User: Which surface does this nanobody cover on its target, an IS110 family transposase from Rhodococcus?

Target sequence: MVENVWVGIDIGRHAHHAAAVDDSGAVLWSRRIRNDQAEIERLLERVADVESVVWAIDMTAPESSLLRGVLHSHHQQVRYVPGRAVHSMTGAFAGEGKTDARDAVVIAQTARLRSDLARVSIPDDVAIALEGL

Starting nanobody: QVQLQESGGGLVQPGGSLRLSCAASGSTSIIGPMGWYRQVPGKERELVATIRNSGSTEFADSARGRFTISRGNAKNTVYLQMNNLKPEDTAVYYCWSRPAGNRYVGTWGQGTQVTVSS

Folding the sequences together gives this model.
Amino acid sequence: MVENVWVGIDIGRHAHHAAAVDDSGAVLWSRRIRNDQAEIERLLERVADVESVVWAIDMTAPESSLLRGVLHSHHQQVRYVPGRAVHSMTGAFAGEGKTDARDAVVIAQTARLRSDLARVSIPDDVAIALEGL
Amino acid sequence: QVQLQESGGGLVQPGGSLRLSCAASGSTSIIGPMGWYRQVPGKERELVATIRNSGSTEFADSARGRFTISRGNAKNTVYLQMNNLKPEDTAVYYCWSRPAGNRYVGTWGQGTQVTVSS
């Protein structure tokens, strides 16, 4: 049984890429999903029996609103990983070049290793401010 | 919010059987484990059985071999089949659930009385 999992999500307009890591930083799985509720709920099923999951997203702009809403309705813990934090970690974990899959892993690893990341919730004053732009 | 409603409790003779049901209602489906606890007045609530989203199960020693737990196809209903009931099984039985990946947010039903007595 996996006790703790971090799921990093590289946000896209029509699709996202999600990657999960465990306490040791080992990648458990990686997958691309469409930006729709059924696909997001399938991600939840992949971690249904994990004791504690933290979701990490790289933006709170409108592209992430469905994801954030579905995760909130399922009582999930969500953190924001700012772009500079992802950039700083890329050389340590993701290797050469950028891909959505590698970015998702870096986002997950950043959330696992950093305790200072902002929470994302509903209502989300930070997300609302960013979305209203 | 998820709300849990138990049913199927009642009075039964030793050696008898009961089937408890728990239905979850609310705005979202349950994606996460569900189960049953019981409480005798004056004692702490104790685990009876759980079933995970994967279908794997866990039982307290007192229930193993006599009780079975199952989950409805939509996964919003959980059942406890209790066979060969004994007076020490007398308690209030509570349905319990939590969301996927968040052990800090659990929900309890209001409980159903099971009484095993001649």

Expert: It covers an acidic stretch running from a target helix (Glu41, Leu44, Glu45) through a loop (Ala48 to Glu51) into a strand (Val53), plus a second loop at His75 and Gln76. All structures and binding effects here are inferred by computation, not observed. Numbering is sequential along each chain, not by an antibody scheme. Each round makes replacements in the template, the best binder so far.

User: Is predicted binding impaired by p.Asn53Tyr, p.Pro99Val and p.Gly101Leu?

Expert: Yes, severely, so the template stays. Binder Asn53 in CDR2 rests on target Ala48, with a backbone hydrogen bond to Asp49. In CDR3, Pro99 lies against target His75, and Gly101 pairs backbones with target Val53. The variant has no reliable pose. Leucine may crowd that pairing, but any of the replacements could be responsible.

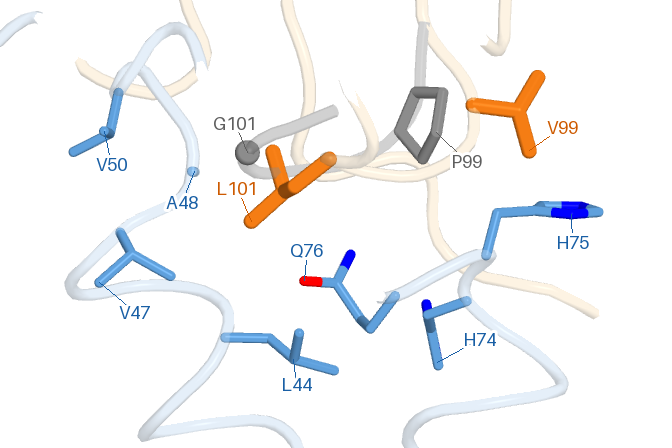
Binder p.Gly101Leu and p.Pro99Val with target Val47, Ala48 and His75; in close-ups, old side chains are gray, new ones orange and target residues blue. Throughout, dashed lines are the polar contacts of just the one model drawn; only those that persist from model to model count as bonds in the text.

User: Characterise the predicted effect of p.Arg52Gly with p.Arg103Lys.

Expert: Strongly unfavourable, and neither is kept. Binder Arg52 touches target Met1 and Asp49, while Arg103 forms a salt bridge with target Glu3 and pairs backbones with Glu51. No dependable pose emerges. Lysine retains the charge but offers fewer hydrogen bonds, and glycine may loosen CDR2.

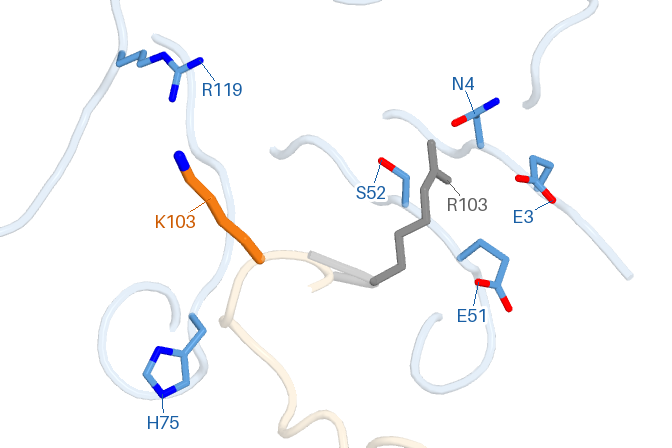
Binder p.Arg103Lys with target Glu3 and Glu51.

User: Would swapping the template for the p.Ile30Met, p.Asn53Arg variant improve our hit?

Expert: Yes, a predicted improvement, and it becomes the template. In CDR1, Ile30 has no stable contact, whereas Met30 nestles against target Leu44 and Glu45, its backbone hydrogen-bonding to His74. Binder Arg53 keeps the backbone bond to target Asp49 and adds a salt bridge with Glu45. Binder Ser54 gains another hydrogen bond to that aspartate.

In exchange, binder Ile31 leaves target Leu44 and Glu45, and binder Arg98 loses its bond to the target Val50 backbone. A flexible hydrophobic chain and a positive charge plausibly suit this partly greasy, acidic helix, though their contributions cannot be separated.

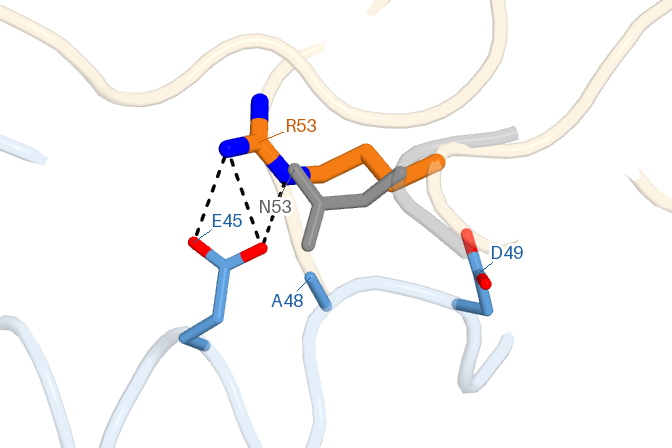
Binder p.Asn53Arg with target Glu45, Ala48 and Asp49.

User: Is the p.Ser29Phe, p.Arg52Ser variant an upgrade or a downgrade?

Expert: A predicted upgrade, and both carry forward. Binder Ser29 only grazes target Ser73 to His75, while Phe29 lies against His74 and His75, whose rings are natural partners for an aromatic group. Binder Ser52 gives up the arginine's salt bridge in this template, with target Glu51, but hydrogen-bonds to Asp49. Binder Arg53 also settles against target Glu45. The added packing may outweigh the lost charge pair.

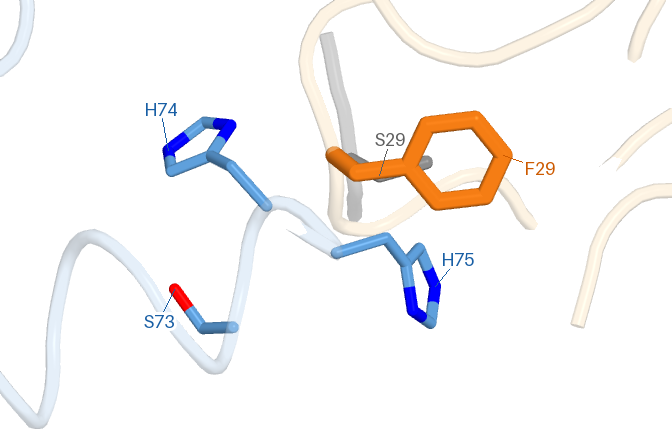
Binder p.Ser29Phe with target Ser73, His74 and His75.

User: Where does the p.Ser56Ala, p.Arg98Tyr, p.Gly106Gln variant land relative to the template?

Expert: Far below it in the predictions, so it is dropped. Binder Arg98 has a salt bridge with target Glu51, while Ser56 in CDR2 and Gly106 in CDR3 have no lasting contact. The variant's placement is uncertain. Tyrosine cannot form that bridge, but this round does not establish that as the cause.

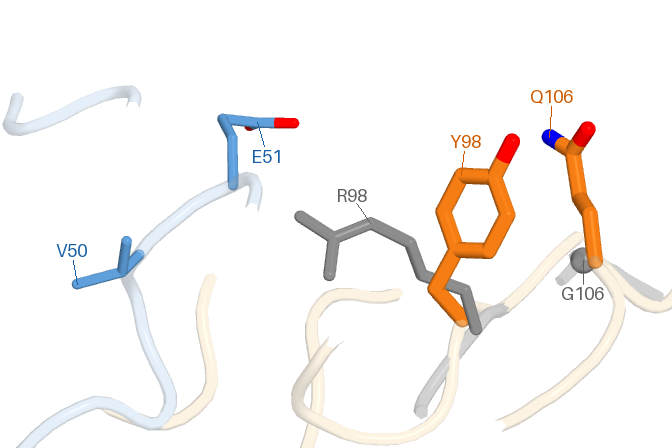
Binder p.Arg98Tyr and p.Gly106Gln with target Val50 and Glu51.

User: Briefly, how does the p.Met30Pro, p.Arg98Met, p.Gly101Gln variant fare against the template?

Expert: It is predicted to fare much worse and is set aside, with no trustworthy pose. Proline lacks the backbone NH that binder Met30 may use to bond with target His74. Met98 has no charge for target Glu51, and Gln101 adds bulk where glycine meets target Val53. Each is a possible cause.

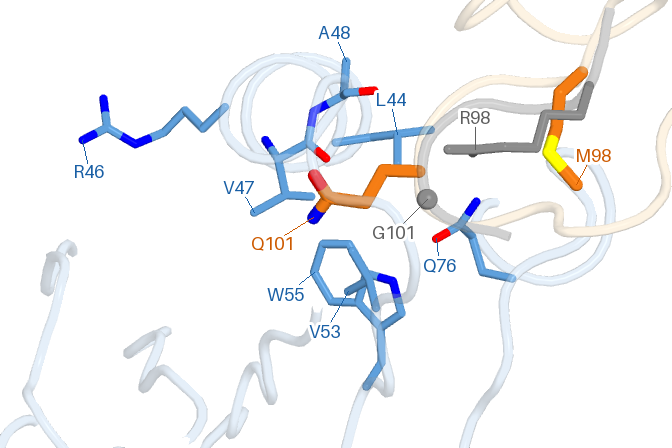
Binder p.Gly101Gln and p.Arg98Met with target Val47, Ala48 and Val53.

User: Is predicted binding impaired by p.Arg98Lys and p.Ala100Glu?

Expert: Yes, badly; the template stands. Binder Ala100 tucks against target Ala48, with a backbone bond to Gln76, and the variant finds no convincing pose. Lys98 could in principle still pair with target Glu51, so I suspect Glu100, which brings bulk and negative charge to an acidic surface. Neither is tested alone.

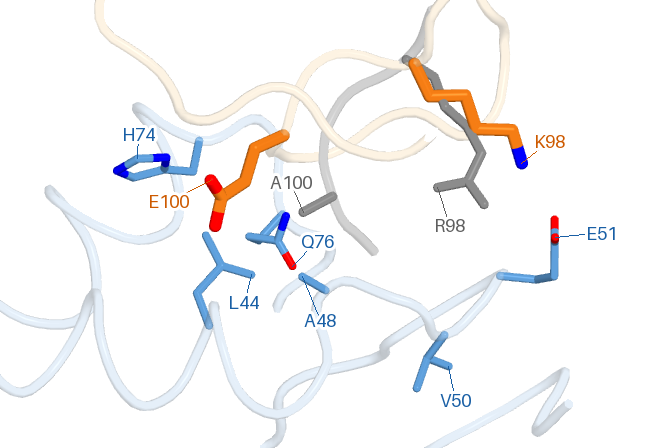
Binder p.Ala100Glu and p.Arg98Lys with target Ala48, Glu51 and Gln76.

User: Characterise the predicted effect of p.Pro33Arg, p.Arg98Tyr and p.Gly106Gln.

Expert: Favourable: modelled binding improves, and all three enter the template. Binder positions 33 and 106 make no persistent contact before or after. Tyr98 only brushes target Glu51, and binder Arg103 now forms the salt bridge with it, so the Arg98 bridge is dispensable here.

Round five shares the Tyr98 and Gln106 replacements, so either its Ala56 is harmful or Arg33 makes them workable. Arg33 might alter CDR1's shape or add long-range attraction; the contacts do not explain the gain.

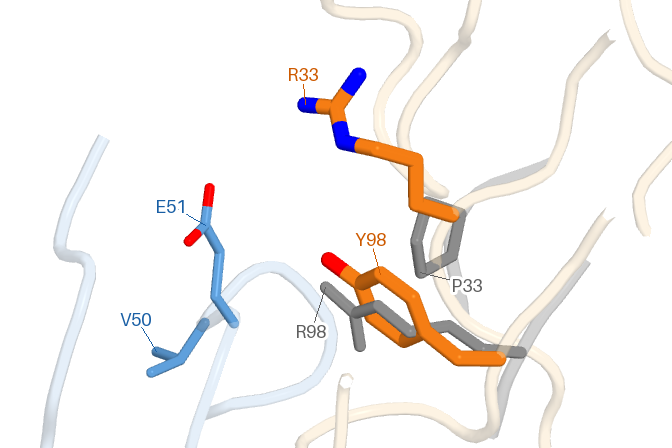
Binder p.Arg98Tyr and p.Pro33Arg with target Val50 and Glu51.

User: Would swapping the template for the p.Pro99Gln, p.Asn102Arg variant improve our hit?

Expert: No, a major predicted setback, so we keep the template. Binder Pro99 rests on target His75. Binder Asn102 pairs backbones with target Glu51, hydrogen-bonds to the His75 backbone and touches Gln77, linking both target loops. The variant cannot be placed reliably. Arginine may be too long for that role, and glutamine may relax a turn that proline holds.

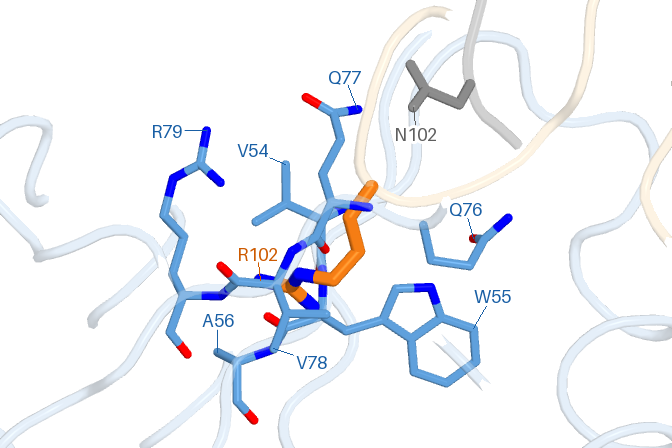
Binder p.Asn102Arg with target Trp55, Gln76 and Gln77.

User: Is the p.Pro99Gln, p.Tyr104Val variant an upgrade or a downgrade?

Expert: A steep predicted downgrade, and it is discarded. Binder Gln99 loses proline's contact with target His75. Tyr104 lies against target Gln77, whereas the smaller Val104 merely skims target Ser52. The pose moves, and binder Asn102 also leaves Gln77. Both rings may help seat CDR3 on this target loop.

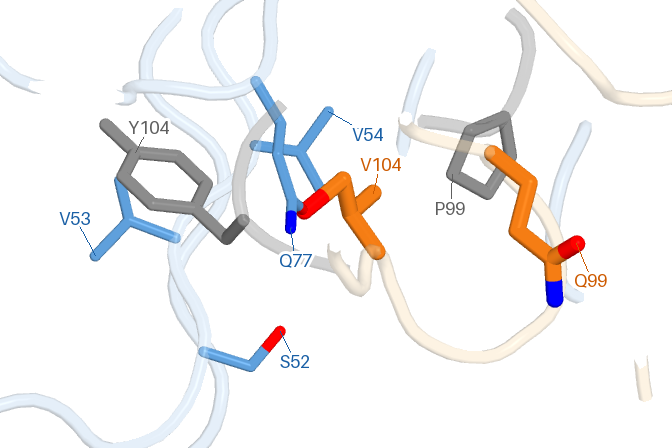
Binder p.Tyr104Val and p.Pro99Gln with target Ser52, Val53 and Gln77.

User: Where does the p.Met30Tyr, p.Ala100Ser variant land relative to the template?

Expert: Far below it in the predictions, so neither is retained. Binder Tyr30 still covers target Leu44 and Glu45, touches His74 and hydrogen-bonds to Glu45, but loses methionine's backbone bond to His74. Binder Ser100 keeps alanine's contacts and adds a bond to the target Ala48 backbone. Binder Tyr104 leaves target Gln77. The contacts do not readily explain so large a drop, though new hydrogen bonds may not repay the cost of burying polar groups.

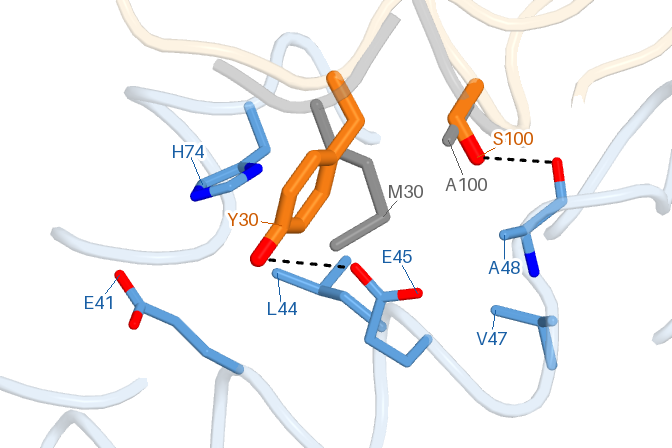
Binder p.Met30Tyr and p.Ala100Ser with target Leu44, Glu45, Ala48 and His74.

User: How does the p.Ser52Glu, p.Arg53Asn variant fare against the template?

Expert: Much worse, by prediction, leaving the template unchanged. Binder Ser52 by now only lightly touches target Asp49, and Arg53 bridges to Glu45. The variant has no settled pose. Glutamate probably repels the aspartate, while asparagine forfeits the salt bridge.

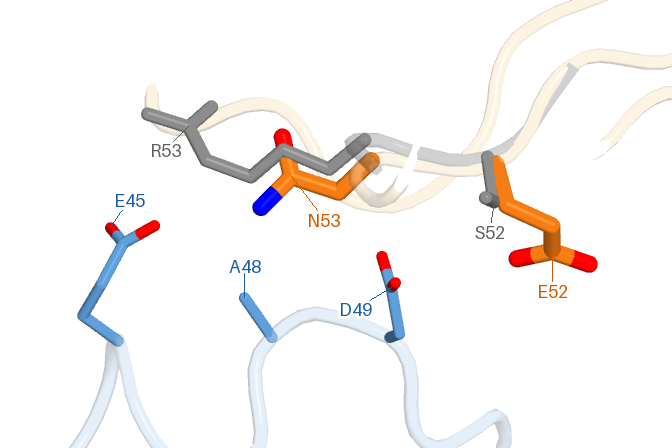
Binder p.Arg53Asn and p.Ser52Glu with target Glu45, Ala48 and Asp49.

User: Is predicted binding impaired by p.Pro99Gly and p.Arg103Glu?

Expert: Yes, heavily, and neither carries forward. No credible pose is found. Binder Arg103 holds target Glu51 through backbone pairing, packing and a salt bridge, so glutamate would set like charges together. Gly99 also removes the ring against target His75 and may make CDR3 floppier.

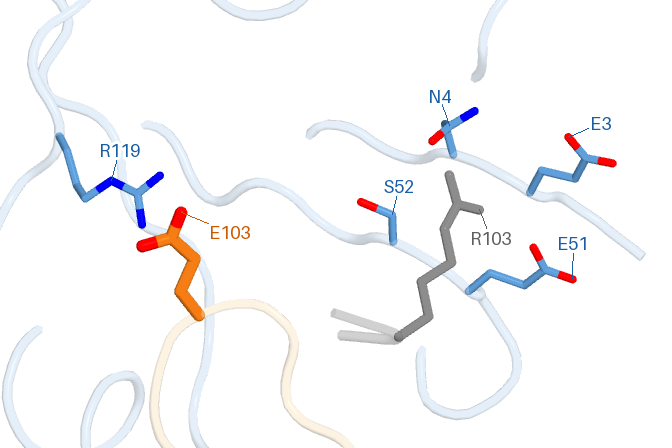
Binder p.Arg103Glu with target Glu3 and Glu51.

User: Characterise the predicted effect of p.Phe29Ser, p.Gly32Ser and p.Asn102Ser.

Expert: Very unfavourable; the template stays, and the variant's pose is unresolved. Binder Ser29 lacks the ring that covers target His74 and His75, and Ser102 may be too short to reach the His75 backbone as asparagine does. Binder Gly32 scarcely meets target Ala48, so serine there might matter through loop shape.

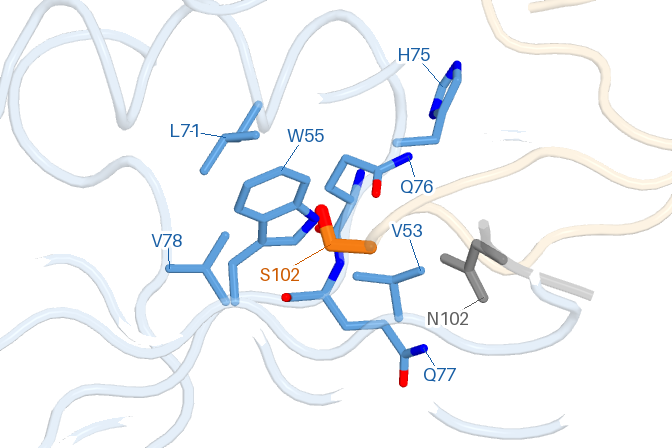
Binder p.Asn102Ser with target His75, Gln76 and Gln77.

User: Would swapping the template for the p.Pro99Thr, p.Asn102Gln variant improve our hit?

Expert: No, a large predicted setback, so it is not adopted. Binder Thr99 only skims target His74 to Gln76, where proline sits against His75. Binder Gln102 hydrogen-bonds to target Gln76, Gln77 and the Val53 backbone, but loses asparagine's bonds to Glu51 and His75. Binder Tyr104 again leaves target Gln77. The longer amide may rearrange the loop's contacts unhelpfully, though losing proline could equally be responsible.

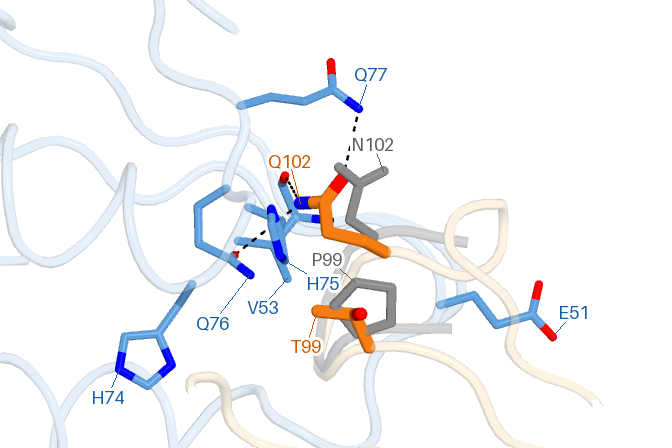
Binder p.Asn102Gln and p.Pro99Thr with target Glu51, Val53, His75, Gln76 and Gln77.

User: Which design comes out best, and what does this target want?

Expert: The round-eight template, which has a confidently modelled interface and is predicted to bind far better than the start. It carries p.Ser29Phe, p.Ile30Met, p.Pro33Arg, p.Arg52Ser, p.Asn53Arg, p.Arg98Tyr and p.Gly106Gln.

Final nanobody: QVQLQESGGGLVQPGGSLRLSCAASGSTFMIGRMGWYRQVPGKERELVATISRSGSTEFADSARGRFTISRGNAKNTVYLQMNNLKPEDTAVYYCWSYPAGNRYVQTWGQGTQVTVSS

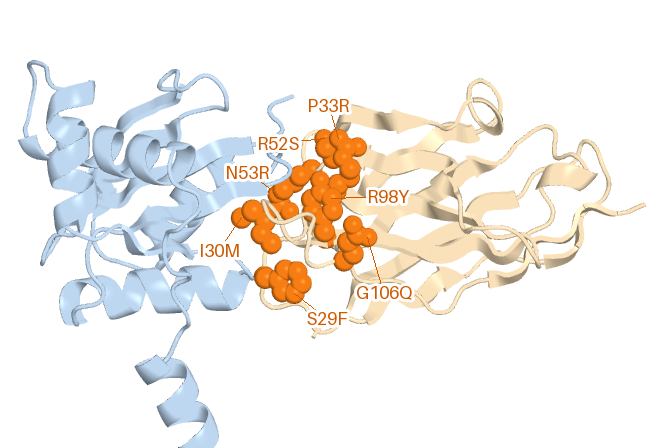
The whole final complex, with the target pale blue, the binder pale orange and side chains that differ from the start as orange spheres.

Expert: The predictions favour an aromatic ring at binder position 29 against target His74 and His75, and a flexible hydrophobic chain at 30 over target Leu44 and Glu45. In CDR2, they favour Arg53 for target Glu45 and a small polar Ser54 for target Asp49.

In CDR3, they favour keeping the original run: rigid Pro99 on target His75, small Ala100 on target Ala48, bare Gly101 against target Val53, short Asn102 linking the target loops, positive Arg103 on target Glu51 and aromatic Tyr104 on target Gln77.

They argue against glutamate at binder positions 52, 100 or 103, bulk at 101, and trading established backbone bonds for new side-chain ones. Every round combines replacements, so these preferences for individual positions remain inferences.